# Side-chain changes in a minibinder against a Hydrotalea IPExxxVDY family protein

The starting design is an 82-residue helical minibinder that sets its first two helices, and the loop between them, against an IPExxxVDY family protein from Hydrotalea. All structures and binding effects here are model predictions, and experiments might show something different.

Target sequence, possibly one domain of the protein: MIKQKLDISQMSHDYFDETFIMGIIAPIKNYYFVWMLNNFLDLDFALSTESNIVLHKKNRIYHFNLYKALQPELNLVHLLFHNQCDGEPLLPELKHFDFIWLMKGNGMQNELGVAIAEKIKPLNQVQLVTEIIPDQIKNISNLII

Starting design: SVTREDIEEAIRALRESLRSGKIRRMDGNYAAEVLLDIESGNELRRRIVEIAYRVAESESQEEKRELLEEQIELLEKILAAL

On binder helix 1, A13 and E16 rest against target W35, and S17 hydrogen-bonds to it. On helix 2, Y30 lies across target Y31, Y32 and W35, while E33 and V34 also meet Y31. In the binder's loop, K22 and R24 form salt bridges with target D42, R25 pairs with target D44, and M26 lies against target A46 and L47.

Each trial makes one substitution in the parent sequence, meaning the best design up to that point, and is compared with it.

## Trial 1: V34→L

V34→L, in binder helix 2, is predicted to boost binding greatly. Both side chains sit against target Y31, but leucine reaches farther and probably covers the aromatic ring better. L34 enters the parent sequence.

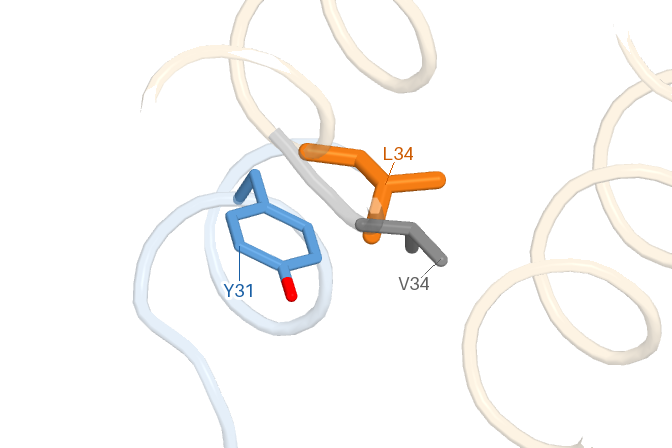
V34→L beside target Y31, with the old side chain in gray, the new one in orange and the target in blue. Here and below, any dashes link polar atoms that lie close in one sampled model; the description keeps to bonds found in a majority of the models.

## Trial 2: M26→E

M26→E, in the binder's loop, gives a much poorer predicted binder. In the parent sequence, methionine lies against target D44 and A46. Glutamate keeps those neighbours but brings a negative charge close to D44, and the salt bridge from binder R25 to D44 disappears. Repulsion is the likely cause, and M26 stays.

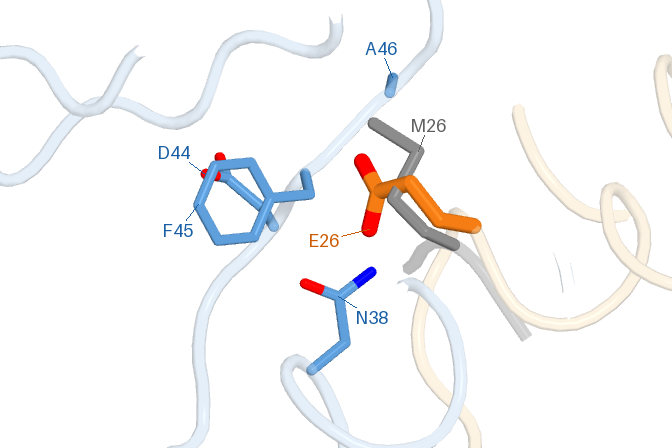
M26→E with target N38, D44, F45 and A46.

## Trial 3: E9→Q

E9→Q, in binder helix 1, is predicted to be neutral. The acid and the similarly sized amide both lean on target Y32, suggesting that this contact does not need the charge. The parent sequence is unchanged.

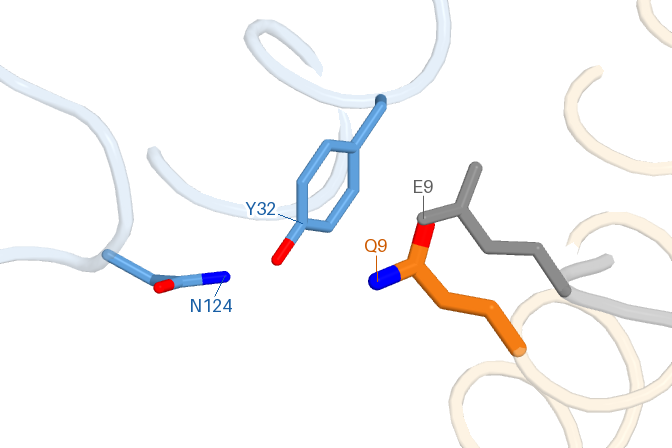
E9→Q with target Y32 and N124.

## Trial 4: Y53→E

Y53→E, in binder helix 3, is expected neither to help nor to hurt. Neither residue keeps a contact with the target, which may be why exchanging a ring for an acid matters so little. Y53 is retained.

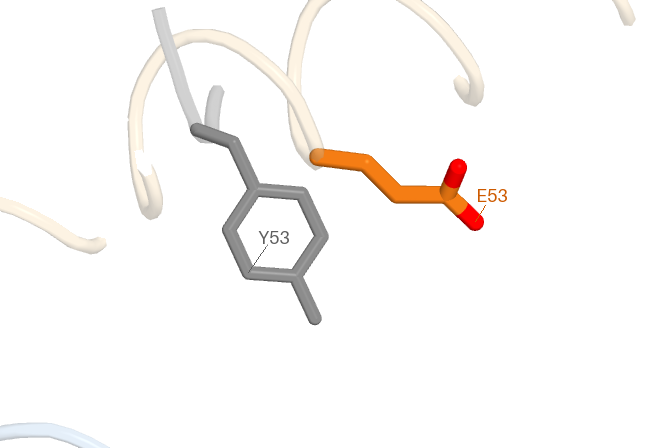
Y53→E, with no target residue near enough to draw.

## Trial 5: R25→Y

With R25→Y in its loop, the design is less likely to bind, by the model. Arginine forms a salt bridge with target D44, whereas tyrosine only rests against it. A neutral ring seems a poor replacement for a positive charge beside this acid, so R25 remains.

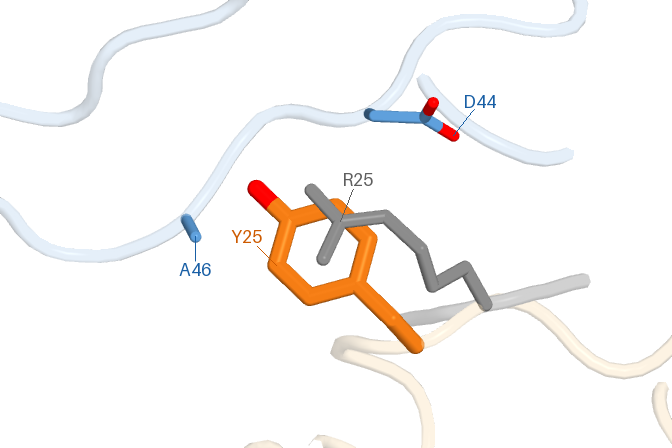
R25→Y with target D44 and A46.

## Trial 6: L44→Y

L44→Y, in binder helix 3, is predicted to be beneficial. Neither side chain makes a lasting contact with the target, although elsewhere binder D37 gains a hydrogen bond to target Y31. Tyrosine might shift how the binder's helices settle together, but the contacts offer no direct explanation. Y44 is carried forward.

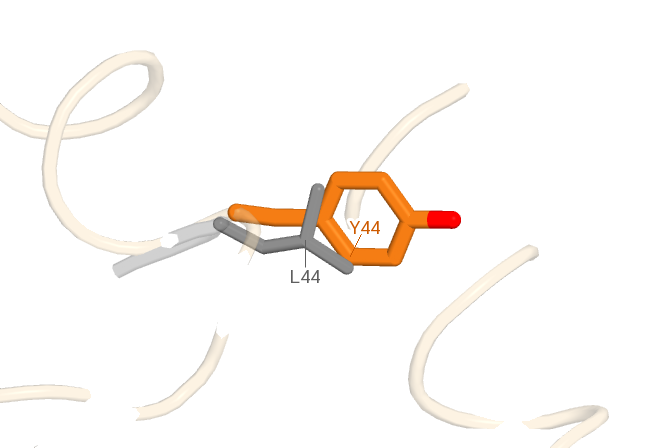
L44→Y, with no target residue close enough to show.

## Trial 7: N29→V

N29→V, in binder helix 2, is expected to hurt badly. Asparagine only grazes target A46, yet with valine the binder cannot be placed reliably. So slight a contact does not explain the loss; perhaps a branched, nonpolar side chain disturbs the beginning of the helix. N29 stays.

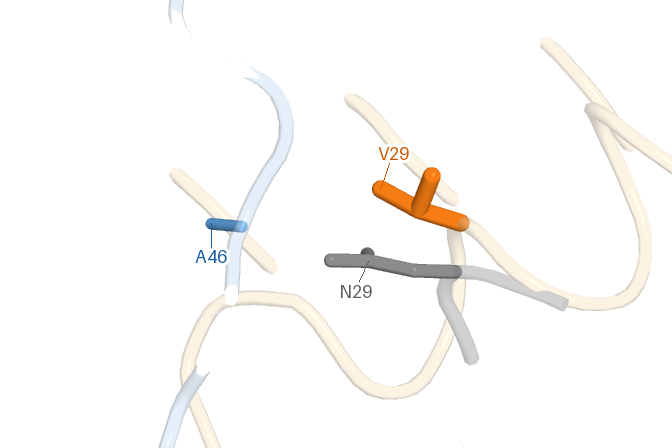
N29→V beside target A46.

## Trial 8: E9→Q

E9→Q, in helix 1 of a parent sequence that now carries Y44, is predicted to boost binding. Glutamine lies against target Y32 just as glutamate does, and the backbone of binder S1 gains a hydrogen bond to target K29.

The same substitution is neutral in trial 3, and the two backgrounds differ only at binder position 44. Its effect may therefore depend on that residue, though the contacts do not show how. Q9 joins L34 and Y44 in the parent sequence.

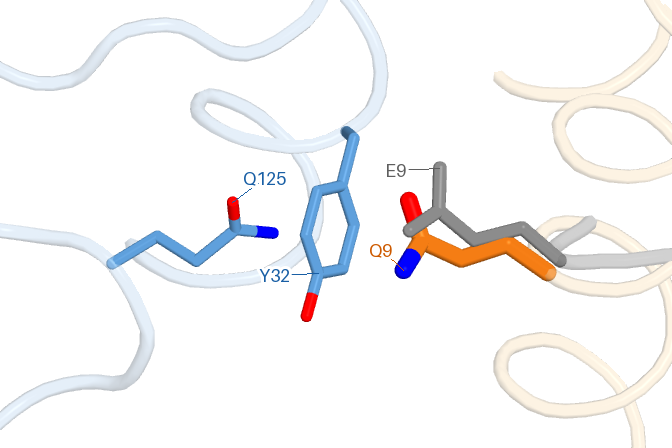
E9→Q with target Y32 and Q125.

## Trial 9: K22→Y

K22→Y, in the binder's loop, leaves predicted binding about the same. Lysine's salt bridge to target D42 goes, tyrosine finds no stable partner, and binder D27 loses a hydrogen bond to target N39. These links appear dispensable, possibly because binder R24 can also pair with D42. K22 is kept.

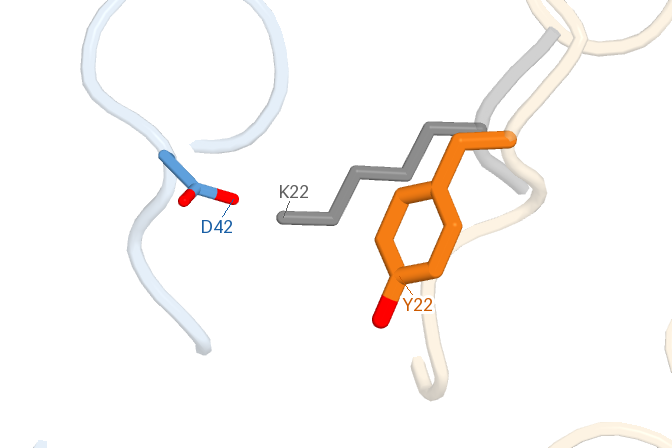
K22→Y beside target D42.

## Trial 10: D37→E

The prediction for D37→E, in binder helix 2, is neutral. Both acids form a salt bridge with target K29 and a hydrogen bond with target Y31, although glutamate no longer nestles against the ring. The carboxylate seems to matter more than the length of the side chain. D37 remains.

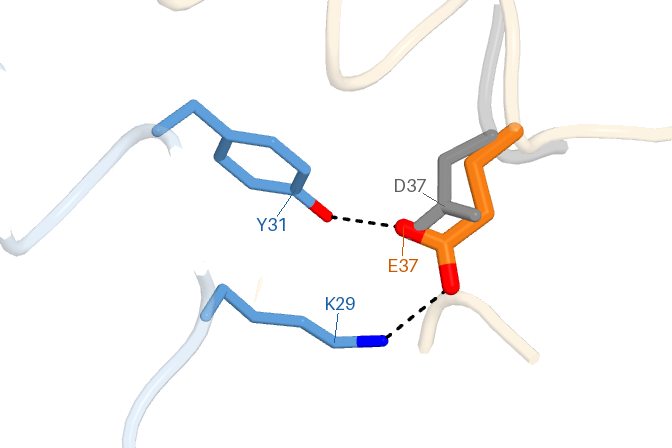
D37→E with target K29 and Y31.

## Trial 11: S17→E

S17→E, in binder helix 1, is predicted to diminish binding sharply. Serine hydrogen-bonds to target W35, whereas glutamate merely brushes W35 and N39. Binder E16 also loses its contact with W35, binder K22 its salt bridge to target D42, and binder E33 its contact with target L47. Such scattered losses suggest that the longer, charged side chain unseats the binder. S17 stays.

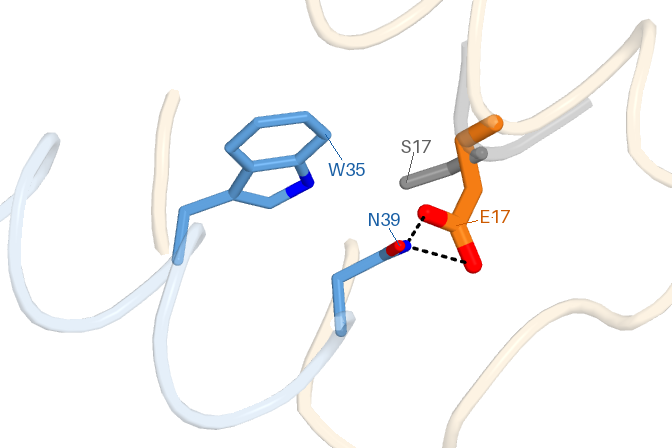
S17→E with target W35 and N39.

## Trial 12: A13→R

A13→R, in helix 1, makes the design far less likely to bind, by the model. Alanine's methyl group sits against target W35. The arginine variant has no trustworthy bound arrangement, so its contacts cannot be read, but there is probably too little room for a long, charged side chain. A13 is retained.

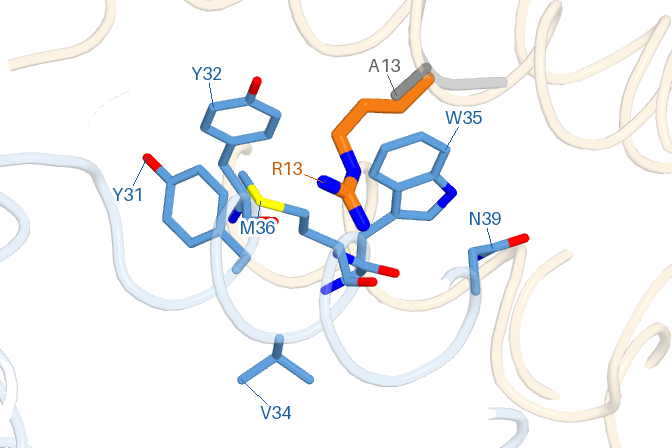
A13→R laid onto the pose of the parent sequence, among target Y31, Y32, W35 and N39.

## Trial 13: Y30→L

Y30→L, in binder helix 2, yields a poorer predicted binder. Leucine touches the same target residues as tyrosine, Y31, Y32 and W35, and binder A13 gains a contact with Y32. However, binder S1, D6 and D37 each lose an interaction with target K29. The smaller side chain may fill the aromatic patch differently and tilt the binder away from that lysine. Y30 stays.

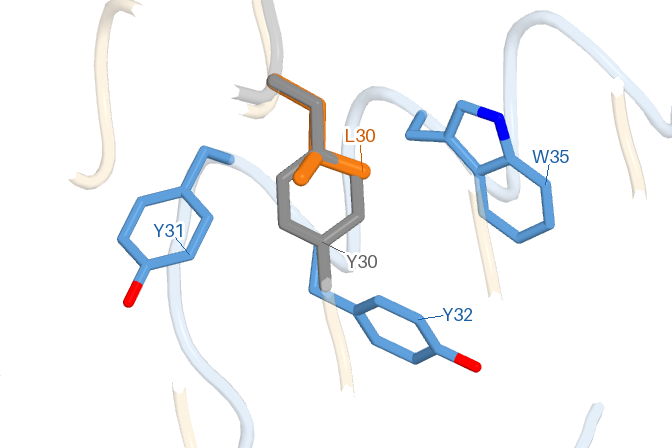
Y30→L with target Y31, Y32 and W35.

## Trial 14: E33→P

E33→P, in binder helix 2, is predicted to be strongly deleterious. Glutamate lies against target Y31, L47 and Y67 and hydrogen-bonds to Y67. With proline, the model cannot settle on a placement. Proline lacks both the carboxylate and the backbone amide hydrogen that a helix uses, so contact and fold may both suffer. The substitution is dropped.

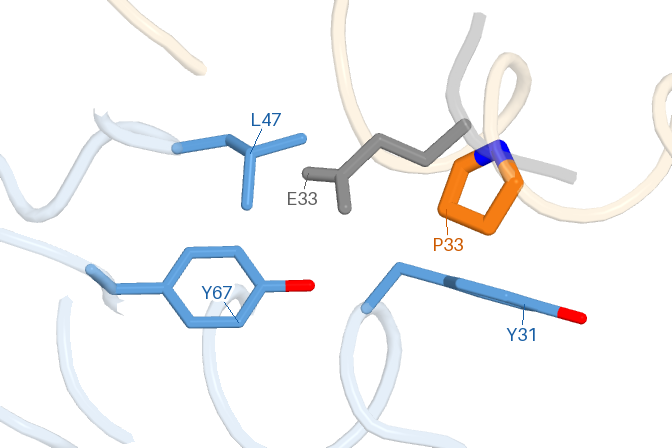
E33→P laid onto the pose of the parent sequence, with target Y31, L47 and Y67.

## Trial 15: L34→A

L34→A, in binder helix 2, is expected to hurt considerably. Leucine rests on target Y31, which alanine hardly reaches. Binder S1 and D6 lose contacts with target K29. In the binder's loop, R24 shifts from target N39 to N38 and R25 gains contacts with target D44, apparently without compensating. The order of alanine, valine and leucine suggests that nonpolar reach toward Y31 is what counts. L34 is kept.

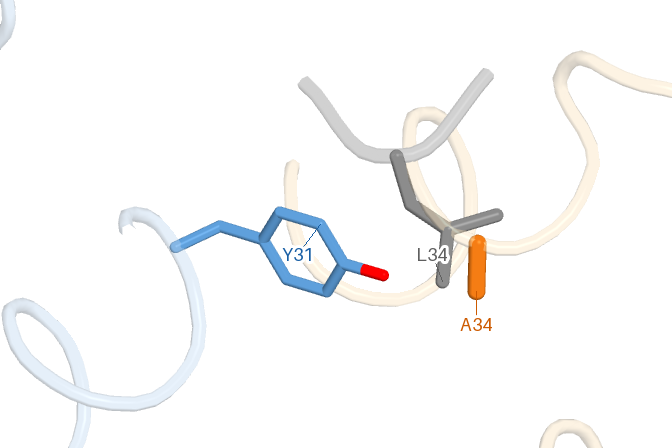
L34→A beside target Y31.

## Trial 16: E33→K

E33→K, in binder helix 2, is predicted to diminish binding greatly. Glutamate fits against target Y31, L47 and Y67, while the lysine variant's position on the target is uncertain. Lysine suits helices but its side chain cannot accept a hydrogen bond from Y67. Taken with the proline result, this points to a need for glutamate's own chemistry, and E33 remains.

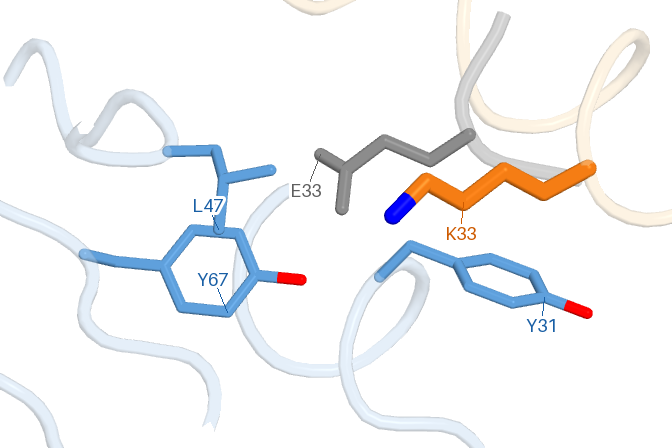
E33→K with target Y31, L47 and Y67.

## Trial 17: L34→P

L34→P, in binder helix 2, produces a far poorer predicted binder. Leucine lies against target Y31, but no dependable complex emerges with proline. It probably shares alanine's short reach and may also kink the helix. L34 stays.

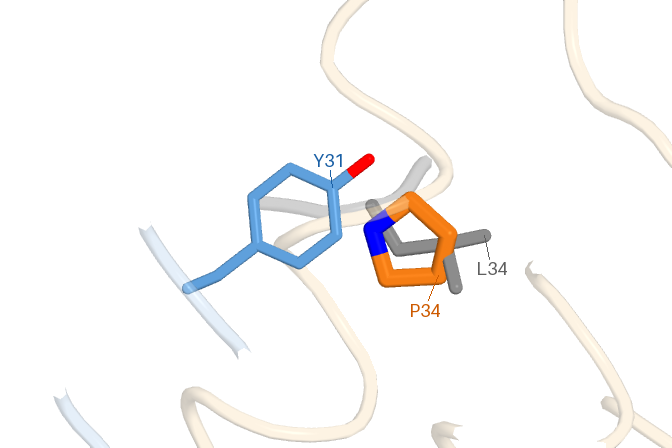
L34→P laid onto the pose of the parent sequence, beside target Y31.

## The final design

The best design overall comes from trial 8. It carries E9→Q, V34→L and L44→Y, has a confidently modelled interface, and is a far better predicted binder than the starting design.

Final sequence: SVTREDIEQAIRALRESLRSGKIRRMDGNYAAELLLDIESGNEYRRRIVEIAYRVAESESQEEKRELLEEQIELLEKILAAL

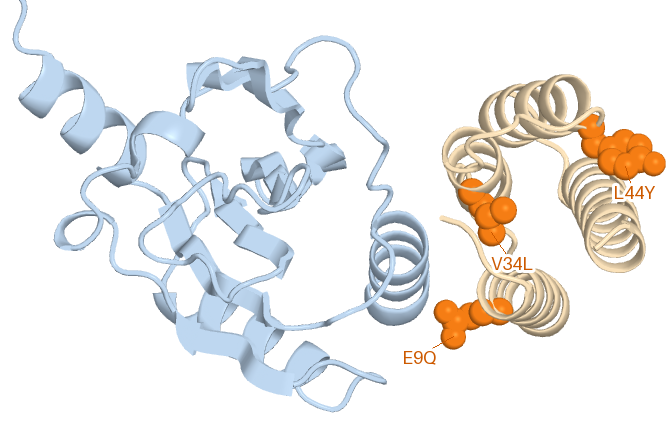
The whole final complex, with the target in pale blue, the binder in pale orange and the side chains that differ from the start as orange spheres.

## What this target wants from a binder

The predictions favor a close fit around the target's aromatic patch of Y31, Y32 and W35. On binder helix 2, that means tyrosine over leucine at position 30, a nonpolar side chain with leucine's reach at 34, and glutamate at 33 to hydrogen-bond with target Y67. Either acid serves at binder position 37, linking target K29 and Y31. On helix 1, small residues are favored facing W35: alanine at 13 and a hydrogen-bonding serine at 17.

Beside target D44, the binder's loop fares better with positive arginine at 25 and uncharged methionine at 26, although R25 makes no persistent contact in the final complex. The salt bridge from binder K22 appears optional. Binder N29, Y44 and, alongside Y44, Q9 are also favored, for reasons their own contacts leave unclear.

The changes to avoid, according to the predictions, are long, charged side chains at binder positions 13 and 17, an acid at 26, valine at 29, lysine at 33, a shorter side chain at 34, and proline at 33 or 34.